# Binding a bacterial acetyltransferase

A phenylalanine on a surface loop is the landmark of this site, an aromatic ring with acidic side chains nearby. It belongs to a bacterial protein annotated among the acetyltransferases, including N-acetylases of ribosomal proteins. The binder is a helical miniprotein of 84 residues.

Target sequence: MKIHHIAIWTFQLEEMKEFYTRYFNGSSNEKYINPKKGFESYFLHFDEGTDLELMSRTDIQNTPIEENRLGLTHFAFAFDSQEAVLRQTERLRTAGYTIAGEPRTSGDGYFESVVLDPDGNRIECVFRA

Starting binder: QYMSDKELVALYKRYRRQAKELQQKVASGDSGNAEKDRAAARQLRQQAAEVYRQLLIRWQQKADNGEDDSDTQELLRLLGYYNQ

Co-folded model of the target and the binder:
Amino acid sequence: MKIHHIAIWTFQLEEMKEFYTRYFNGSSNEKYINPKKGFESYFLHFDEGTDLELMSRTDIQNTPIEENRLGLTHFAFAFDSQEAVLRQTERLRTAGYTIAGEPRTSGDGYFESVVLDPDGNRIECVFRA
Amino acid sequence: QYMSDKELVALYKRYRRQAKELQQKVASGDSGNAEKDRAAARQLRQQAAEVYRQLLIRWQQKADNGEDDSDTQELLRLLGYYNQ
């Protein structure tokens, strides 16, 4: 059994879709639109692993994302080398995104950085030999 | 003051375009103050998000009222215009 996908609520639907497709090589399906439910979504596919669903709905609450809130804290994209993590981190920094954690080796042996997506979700770029 | 759906779509597109221009300025190294320009781009994206939310609410109201017609479909297409 595997995690098929993770879903994120957003009111920055197009910016979020562009972020994951452009910088993390996601492939988007055609936008799903259900006006009666006040709902739109994209389903993003990646070469391997879990898909990402981005969703908007009229009734979601625009609550600021805080690092220490109860619930999902982050998810991660795996890279093939320390150099790939470094290049991705610099690519995102120069593109104007926030680097919330500089590349470093964690206590559990991952070489990782943390970036924020357009809504402030924490995204890890990780490598483990 | 009330704005029409087409006026809100134009405002949404303008905020997104302005945010992209600032982000491109930072990415190309043409920014005199990169952190200030990044913050301005984030603020413009947030303003676009607020307009997007209002458009989504309006279209839901039209669908609830049985106004799910060609005009509603055109407005939904206008929001997706920048996906291509």

All structures here are computer predictions, and every outcome is calculated from the modelled interface, not measured.

Binder helix 2 crosses that phenylalanine, the target's Phe11, and continues past its Glu40 and Thr58. Helix 1 faces the target's Glu15, Glu18 and Ala95, while helix 3 reaches its Ile33. Substitutions are always in the binder, and each variant is compared with the reference, the best design so far.

## Helix 2 and the target's Thr58 and Gly96

We begin with Ile57 to Leu, where the isoleucine rests against the target's Thr58. This variant will presumably bind on par with the reference, which stays in place. Leucine keeps the contact, suggesting that either hydrophobic shape fits.

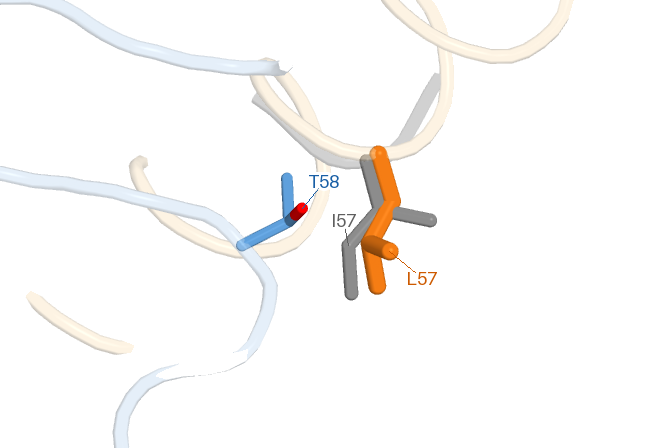
Ile57 to Leu beside Thr58, with the old side chain gray, the new one orange and target residues blue. These views use one predicted model apiece and draw its polar contacts as dashes; the description keeps to bonds found in a majority of the models.

Arg38, on helix 2, only grazes the target's Gly96. Arg38 to Tyr is predicted to be highly detrimental to binding. The variant cannot be placed reliably on the target, perhaps because a rigid ring finds too little room here.

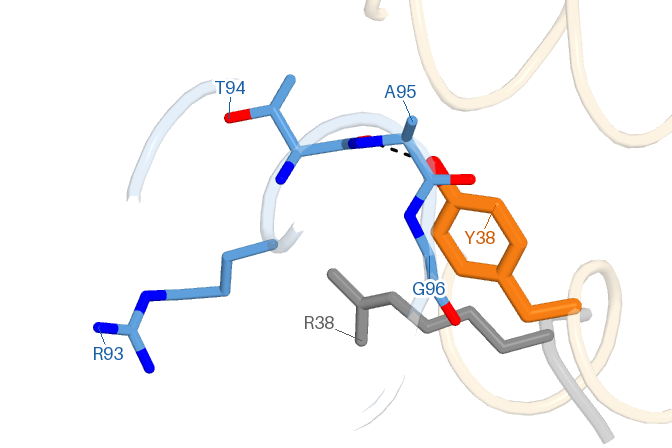
Arg38 to Tyr near target residues Arg93 to Gly96.

Arg38 to Ala shortens that same grazing side chain. Modelled against the target, it gives a gain in affinity and becomes the reference. Alanine settles against the target's Gly96. Glycine has no side chain, so a methyl group can plausibly approach its backbone closely.

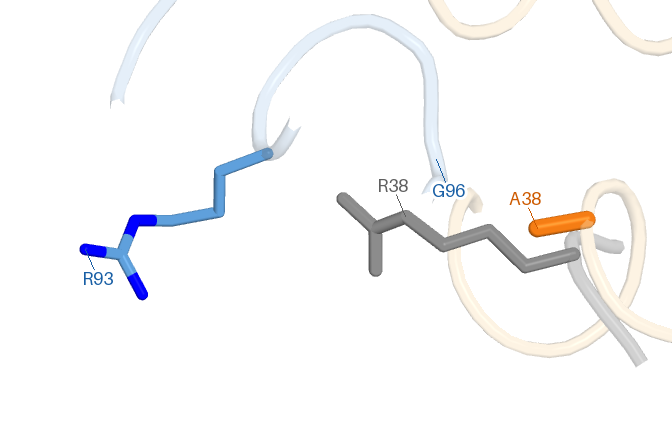
Arg38 to Ala with the target's Arg93 and Gly96.

Next come Arg53 to Pro, Leu56 to Met and Trp59 to Tyr. The originals respectively contact the target's Phe11, contact Glu40, and brush Pro35 and Glu40. Together, the substitutions sharply reduce predicted binding. Proline still meets the target's Phe11, methionine extends to Ser56, Arg57 and Thr58, and tyrosine rests on Pro35. More contact is evidently not enough. A helix-distorting proline is one suspect, though its effect is not isolated.

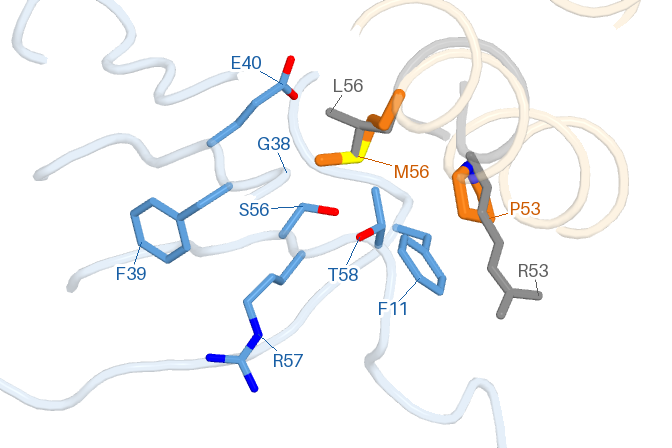
Leu56 to Met and Arg53 to Pro near the target's Phe11, Glu40 and Thr58.

Ala38 to Lys and Leu76 to Met alter a contact with the target's Gly96 and a helix 3 residue with a backbone hydrogen bond to its Lys31. This variant will presumably bind much more weakly. Lysine still reaches Gly96, but methionine makes no lasting contact, and binder Arg45 loses its hold on the target's Gln12 and Glu15. Bulk at position 38 may be responsible, although either substitution could contribute.

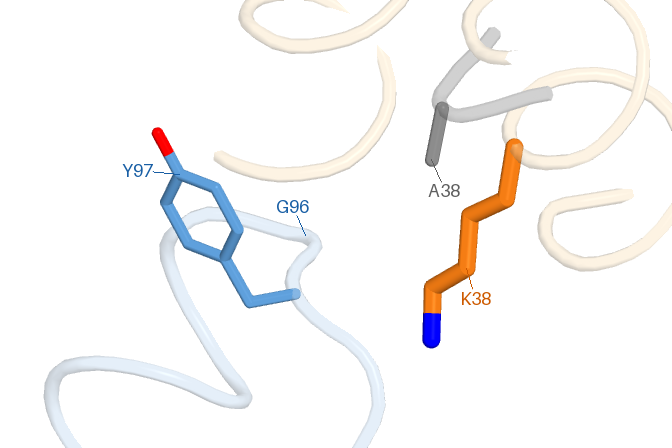
Ala38 to Lys beside the target's Gly96 and Tyr97.

Ile57 to Leu returns on the Ala38 background, with isoleucine still against the target's Thr58. It is predicted to be neutral for binding and is not kept. Leucine preserves that contact, while small gains and losses of packing nearby apparently cancel.

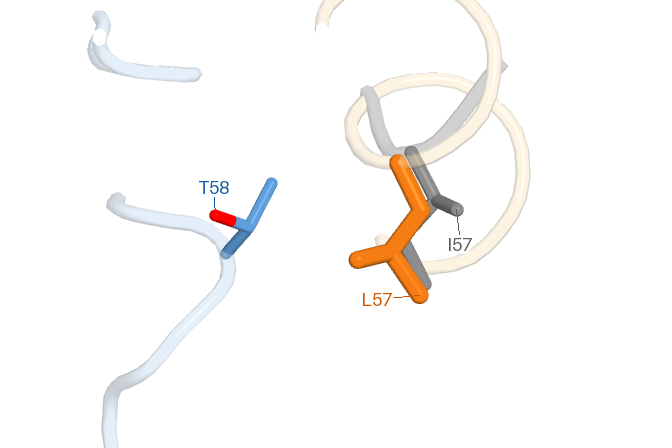
Ile57 to Leu beside the target's Thr58.

## The acidic helix and Phe11

Binder Arg16 forms salt bridges with the target's Glu15 and Glu18, Ala27 touches its Ala95, and Arg77 lies against its Ile33. Arg16 to Tyr, Ala27 to His and Arg77 to Glu, taken together, give a large computed loss in affinity. Tyrosine contacts the target's Glu14 but cannot replace the salt bridges, histidine makes only glancing contacts, and glutamate disengages. Removing positive charge opposite an acidic helix is a plausible contributor.

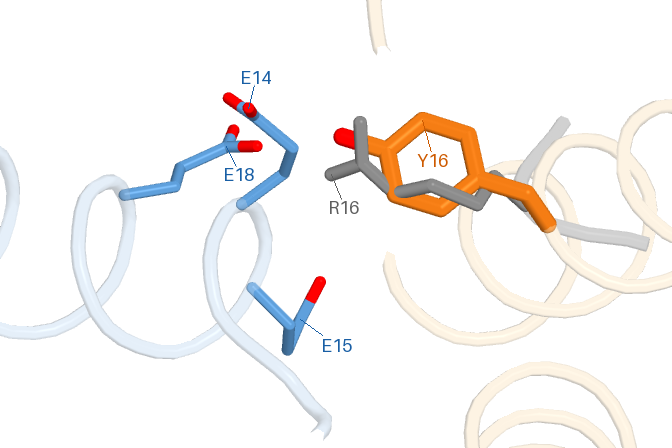
Arg16 to Tyr facing the target's Glu14, Glu15 and Glu18.

Val26 to His, Ala49 to Gln and Arg77 to Leu replace residues touching the target's Ala95, Phe11 and Ile33, respectively. In this binder they greatly reduce predicted binding. No dependable arrangement of the complex emerges. Glutamine may crowd Phe11 where alanine fitted, but the three effects cannot be separated.

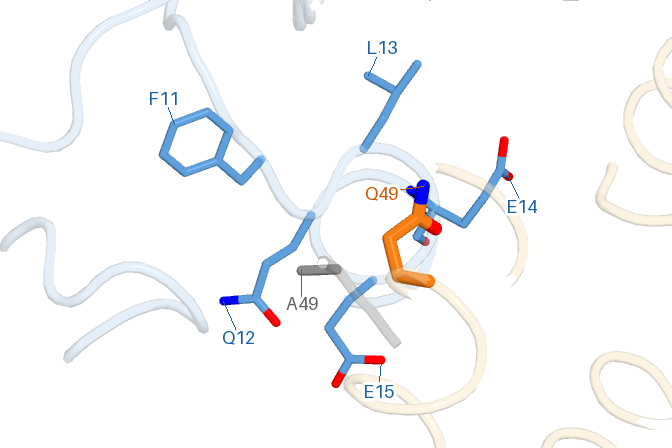
Ala49 to Gln near target residues Phe11 to Glu15.

Tyr52, on helix 2, lies against the target's Phe11, Leu13, Glu40 and Ser56, hydrogen bonding to the last two. The Tyr52 to His variant will presumably bind far more weakly than the reference. Histidine retains only the bond to Glu40, and binder Ala38 and Arg45 also lose contacts. On this background, the smaller ring seems to give up packing that nothing replaces.

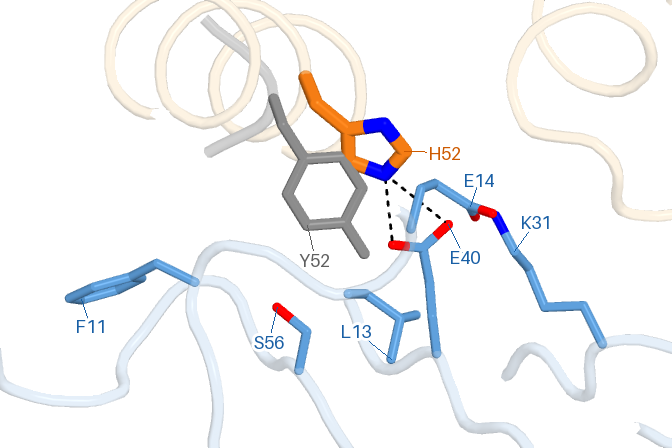
Tyr52 to His among the target's Phe11, Leu13, Glu40 and Ser56.

## Helix 2 and the Pro35 region

Consider Trp59 to Arg, Gln60 to Ala and Ala63 to Ser. Trp59 skims the target's Pro35 and Glu40, Gln60 hydrogen bonds to its Thr58 and Lys36 backbone, and Ala63 contacts Pro35 and Lys36. The combination is predicted to be neutral, so the reference stands. Arginine gains a salt bridge to the target's Glu40, alanine loses the hydrogen bonds, and serine keeps its predecessor's contacts. The new charge pair may offset the lost bonds.

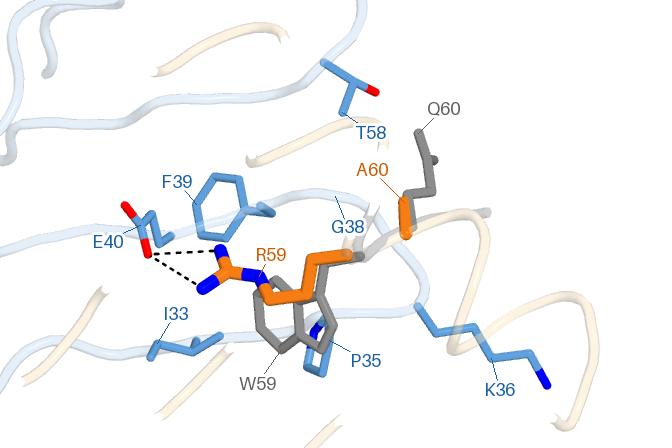
Gln60 to Ala and Trp59 to Arg near the target's Pro35, Lys36, Glu40 and Thr58.

Ala49 to Gly and Trp59 to Ala trim a residue resting on the target's Phe11 and one skimming its Pro35 and Glu40. The model gives a gain in affinity, and both are carried forward. Neither new residue makes much contact, but binder Arg53 gains a hydrogen bond to the target's Thr58 backbone, while Tyr52 loses its bond to the target's Ser56. Less bulk may let helix 2 seat differently, though neither substitution earns the credit alone.

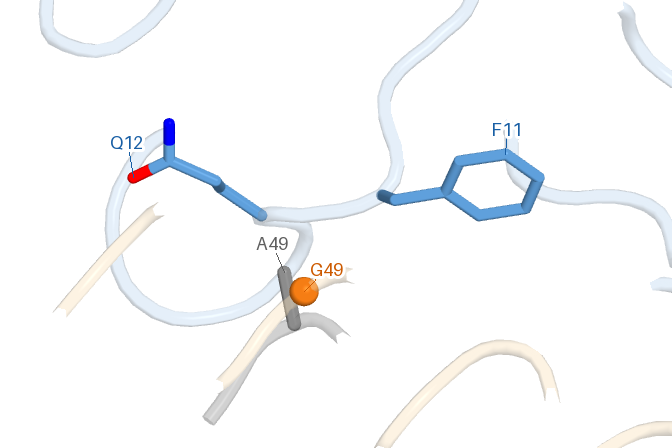
Ala49 to Gly beside the target's Phe11 and Gln12.

Tyr12 to Phe, Asp64 to Glu and Gln84 to Ala involve light contacts with the target's Glu14, Lys36, and Lys31 and Ile33, respectively. Together they reduce predicted binding. Phenylalanine and alanine make no persistent contact, and glutamate stays marginal. Binder Arg16 and Lys20 both lose their salt bridges to the target's Glu18, so the cost may be indirect.

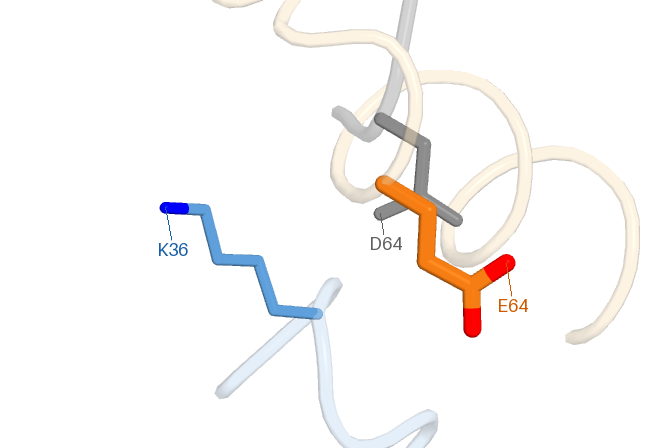
Asp64 to Glu near the target's Lys36.

## The central face and its rim

Arg45 hydrogen bonds to the target's Gln12, Tyr52 covers its Phe11 and bonds to Glu40, and Leu79 has a backbone hydrogen bond to its Lys31. A variant with Arg45 to Pro, Tyr52 to Leu and Leu79 to Ala will presumably bind much more weakly. Its position on the target is uncertain. Proline may disrupt helix 2, and leucine's side chain cannot hydrogen bond to Glu40.

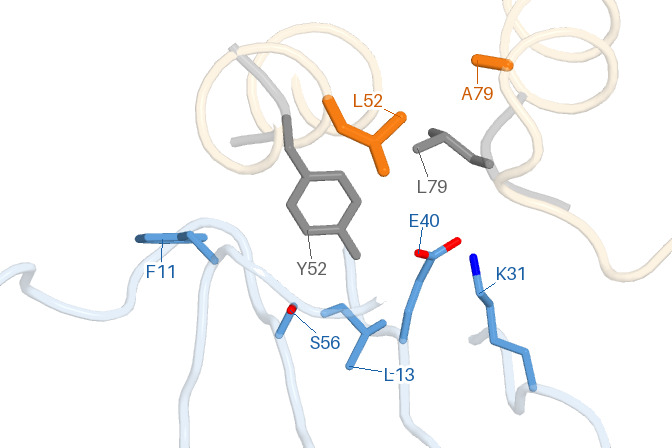
Tyr52 to Leu and Leu79 to Ala, overlaid on the earlier design's pose, near the target's Phe11, Lys31 and Glu40.

Ala27 to Pro, Arg53 to Thr and Leu56 to Glu change residues contacting the target's Ala95, Phe11 and Thr58, and Glu40 and Ser56, respectively. The set is predicted to be strongly detrimental. No trustworthy complex results. Proline could bend helix 1, and glutamate would bring negative charge against the target's Glu40.

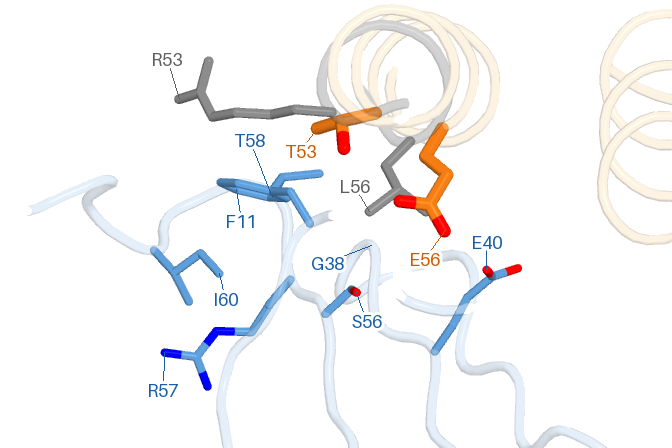
Leu56 to Glu and Arg53 to Thr, overlaid on the earlier design's pose, near the target's Phe11, Glu40 and Thr58.

Ala38 to Arg restores the original residue where alanine meets the target's Gly96. The computed result is a large loss in affinity. Arginine also contacts Gly96, but binder Arg45 loses its hydrogen bond to the target's Gln12. As with tyrosine and lysine, a large side chain here may hinder close seating.

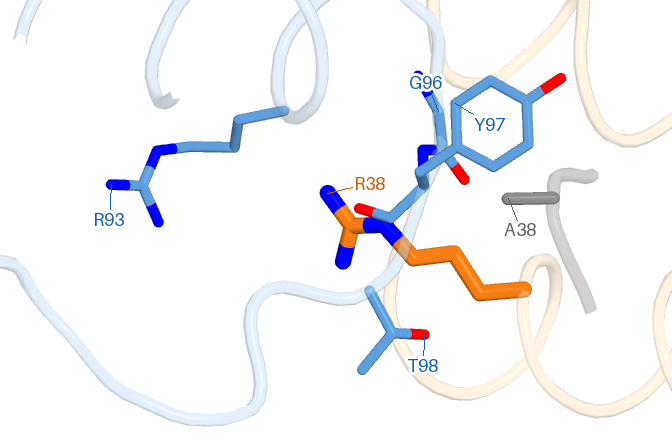
Ala38 to Arg near the target's Arg93, Gly96, Tyr97 and Thr98.

Now take Val26 to Ser, Tyr52 to His and Asn83 to Leu. Val26 brushes the target's Thr94 to Gly96, Tyr52 contacts its Phe11, Leu13, Ser56 and Glu40, and Asn83 grazes its Glu30. The trio boosts predicted binding and becomes the reference. Serine remains peripheral, histidine keeps only the Glu40 hydrogen bond, and leucine lies against the target's Glu14. Binder Gln24 gains a bond to the target's Thr94 backbone. Since histidine alone fared badly earlier, its accompanying substitutions or the changed background probably compensate.

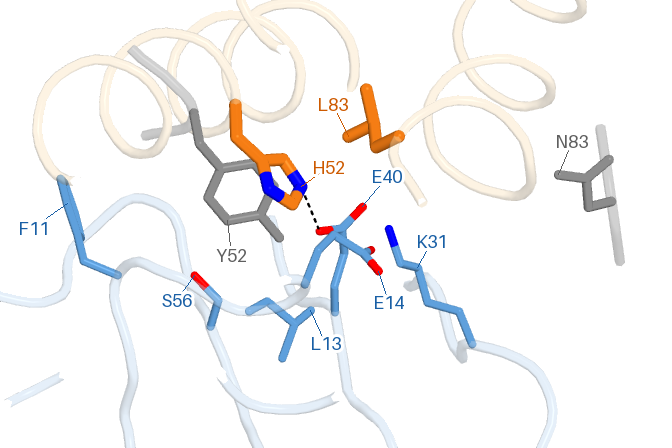
Tyr52 to His and Asn83 to Leu near the target's Phe11, Glu14 and Glu40.

Ala27 touches the target's Thr94, Asp64 skims its Lys36, and Leu79 has the backbone bond to its Lys31. With Ala27 to Phe, Asp64 to Leu and Leu79 to Phe, binding will presumably be far weaker. Phe27 meets the target's Arg93 and Thr94, Leu64 its Lys36, and Phe79 its Glu14. Helix 3 contacts rearrange, and binder Gln84 loses a hydrogen bond to the target's Tyr42. Added hydrophobic bulk may suit this polar rim poorly.

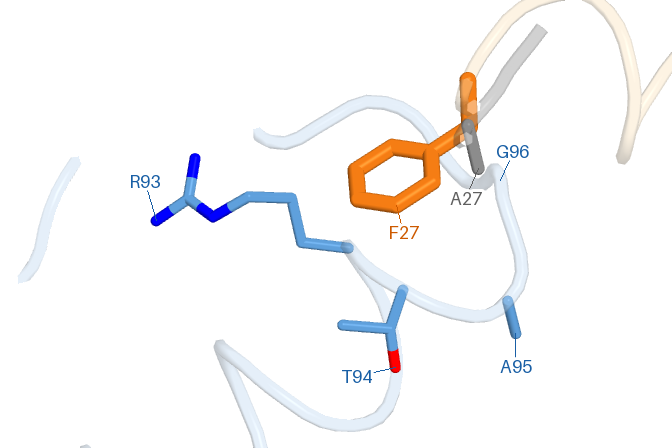
Ala27 to Phe beside target residues Arg93 to Gly96.

Gln24 to Asp, Ser26 to Val and Leu83 to Gly alter the bond to the target's Thr94 backbone, a light touch on its Gly96 and the contact with its Glu14. Together they are predicted to be very detrimental. Aspartate and glycine disengage, valine stays marginal, and binder Lys20 loses its salt bridge to the target's Glu18. Aspartate, shorter and unable to donate a side-chain hydrogen bond, probably cannot stand in for glutamine.

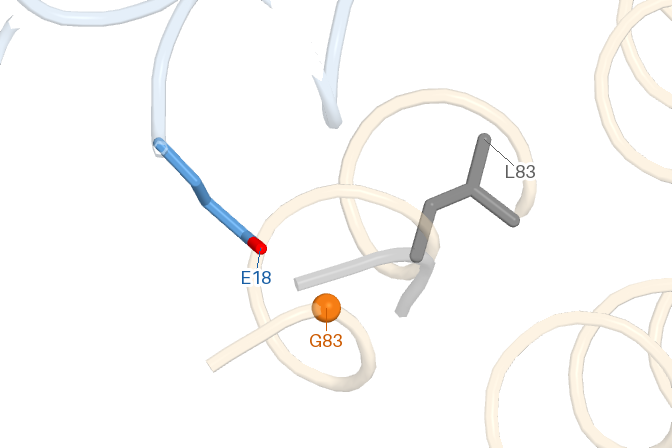
Leu83 to Gly near the target's Glu18, with the old binder overlaid on the new pose.

## The whole interface

The best design carries Val26 to Ser, Arg38 to Ala, Ala49 to Gly, Tyr52 to His, Trp59 to Ala and Asn83 to Leu. Its interface is modelled with confidence, and it is predicted to bind far better than the start.

Final binder: QYMSDKELVALYKRYRRQAKELQQKSASGDSGNAEKDAAAARQLRQQAGEVHRQLLIRAQQKADNGEDDSDTQELLRLLGYYLQ

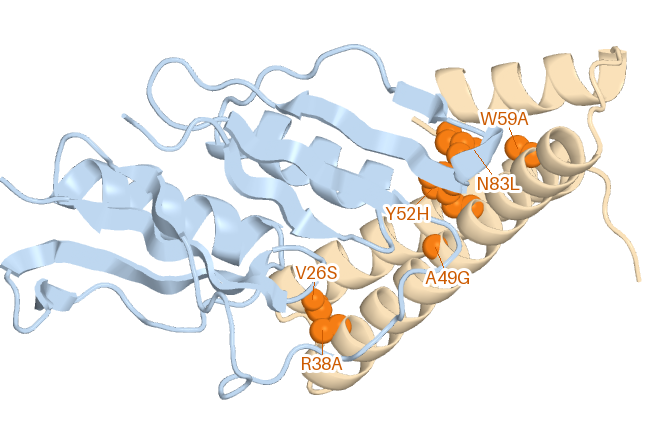
The final complex, with the target pale blue, the binder pale orange and side chains that differ from the start as orange spheres.

The predictions favor positive side chains at binder positions 16 and 20, facing the target's Glu15 and Glu18. They favor hydrogen bonding from binder Gln23 and Gln24 to the target's Ala95 and Thr94 backbone, and from binder Arg45 to the target's Gln12.

Along helix 2, the favored design has Arg53 against the target's Phe11, hydrophobic residues at 56 and 57 against its Thr58, and a hydrogen-bonding ring at 52 for its Glu40, with histidine succeeding only alongside other changes. Binder Gln60 bonds to the target's Lys36 and Thr58, though it may be replaceable, and binder Leu83 covers the target's Glu14.

The clearest preference is for a small residue at binder position 38. Small residues at 27, 49 and 59 also appear suitable, on evidence from combined substitutions. With the same caution, the predictions argue against helical prolines, negative charge facing Glu40, and bulky additions at the rim.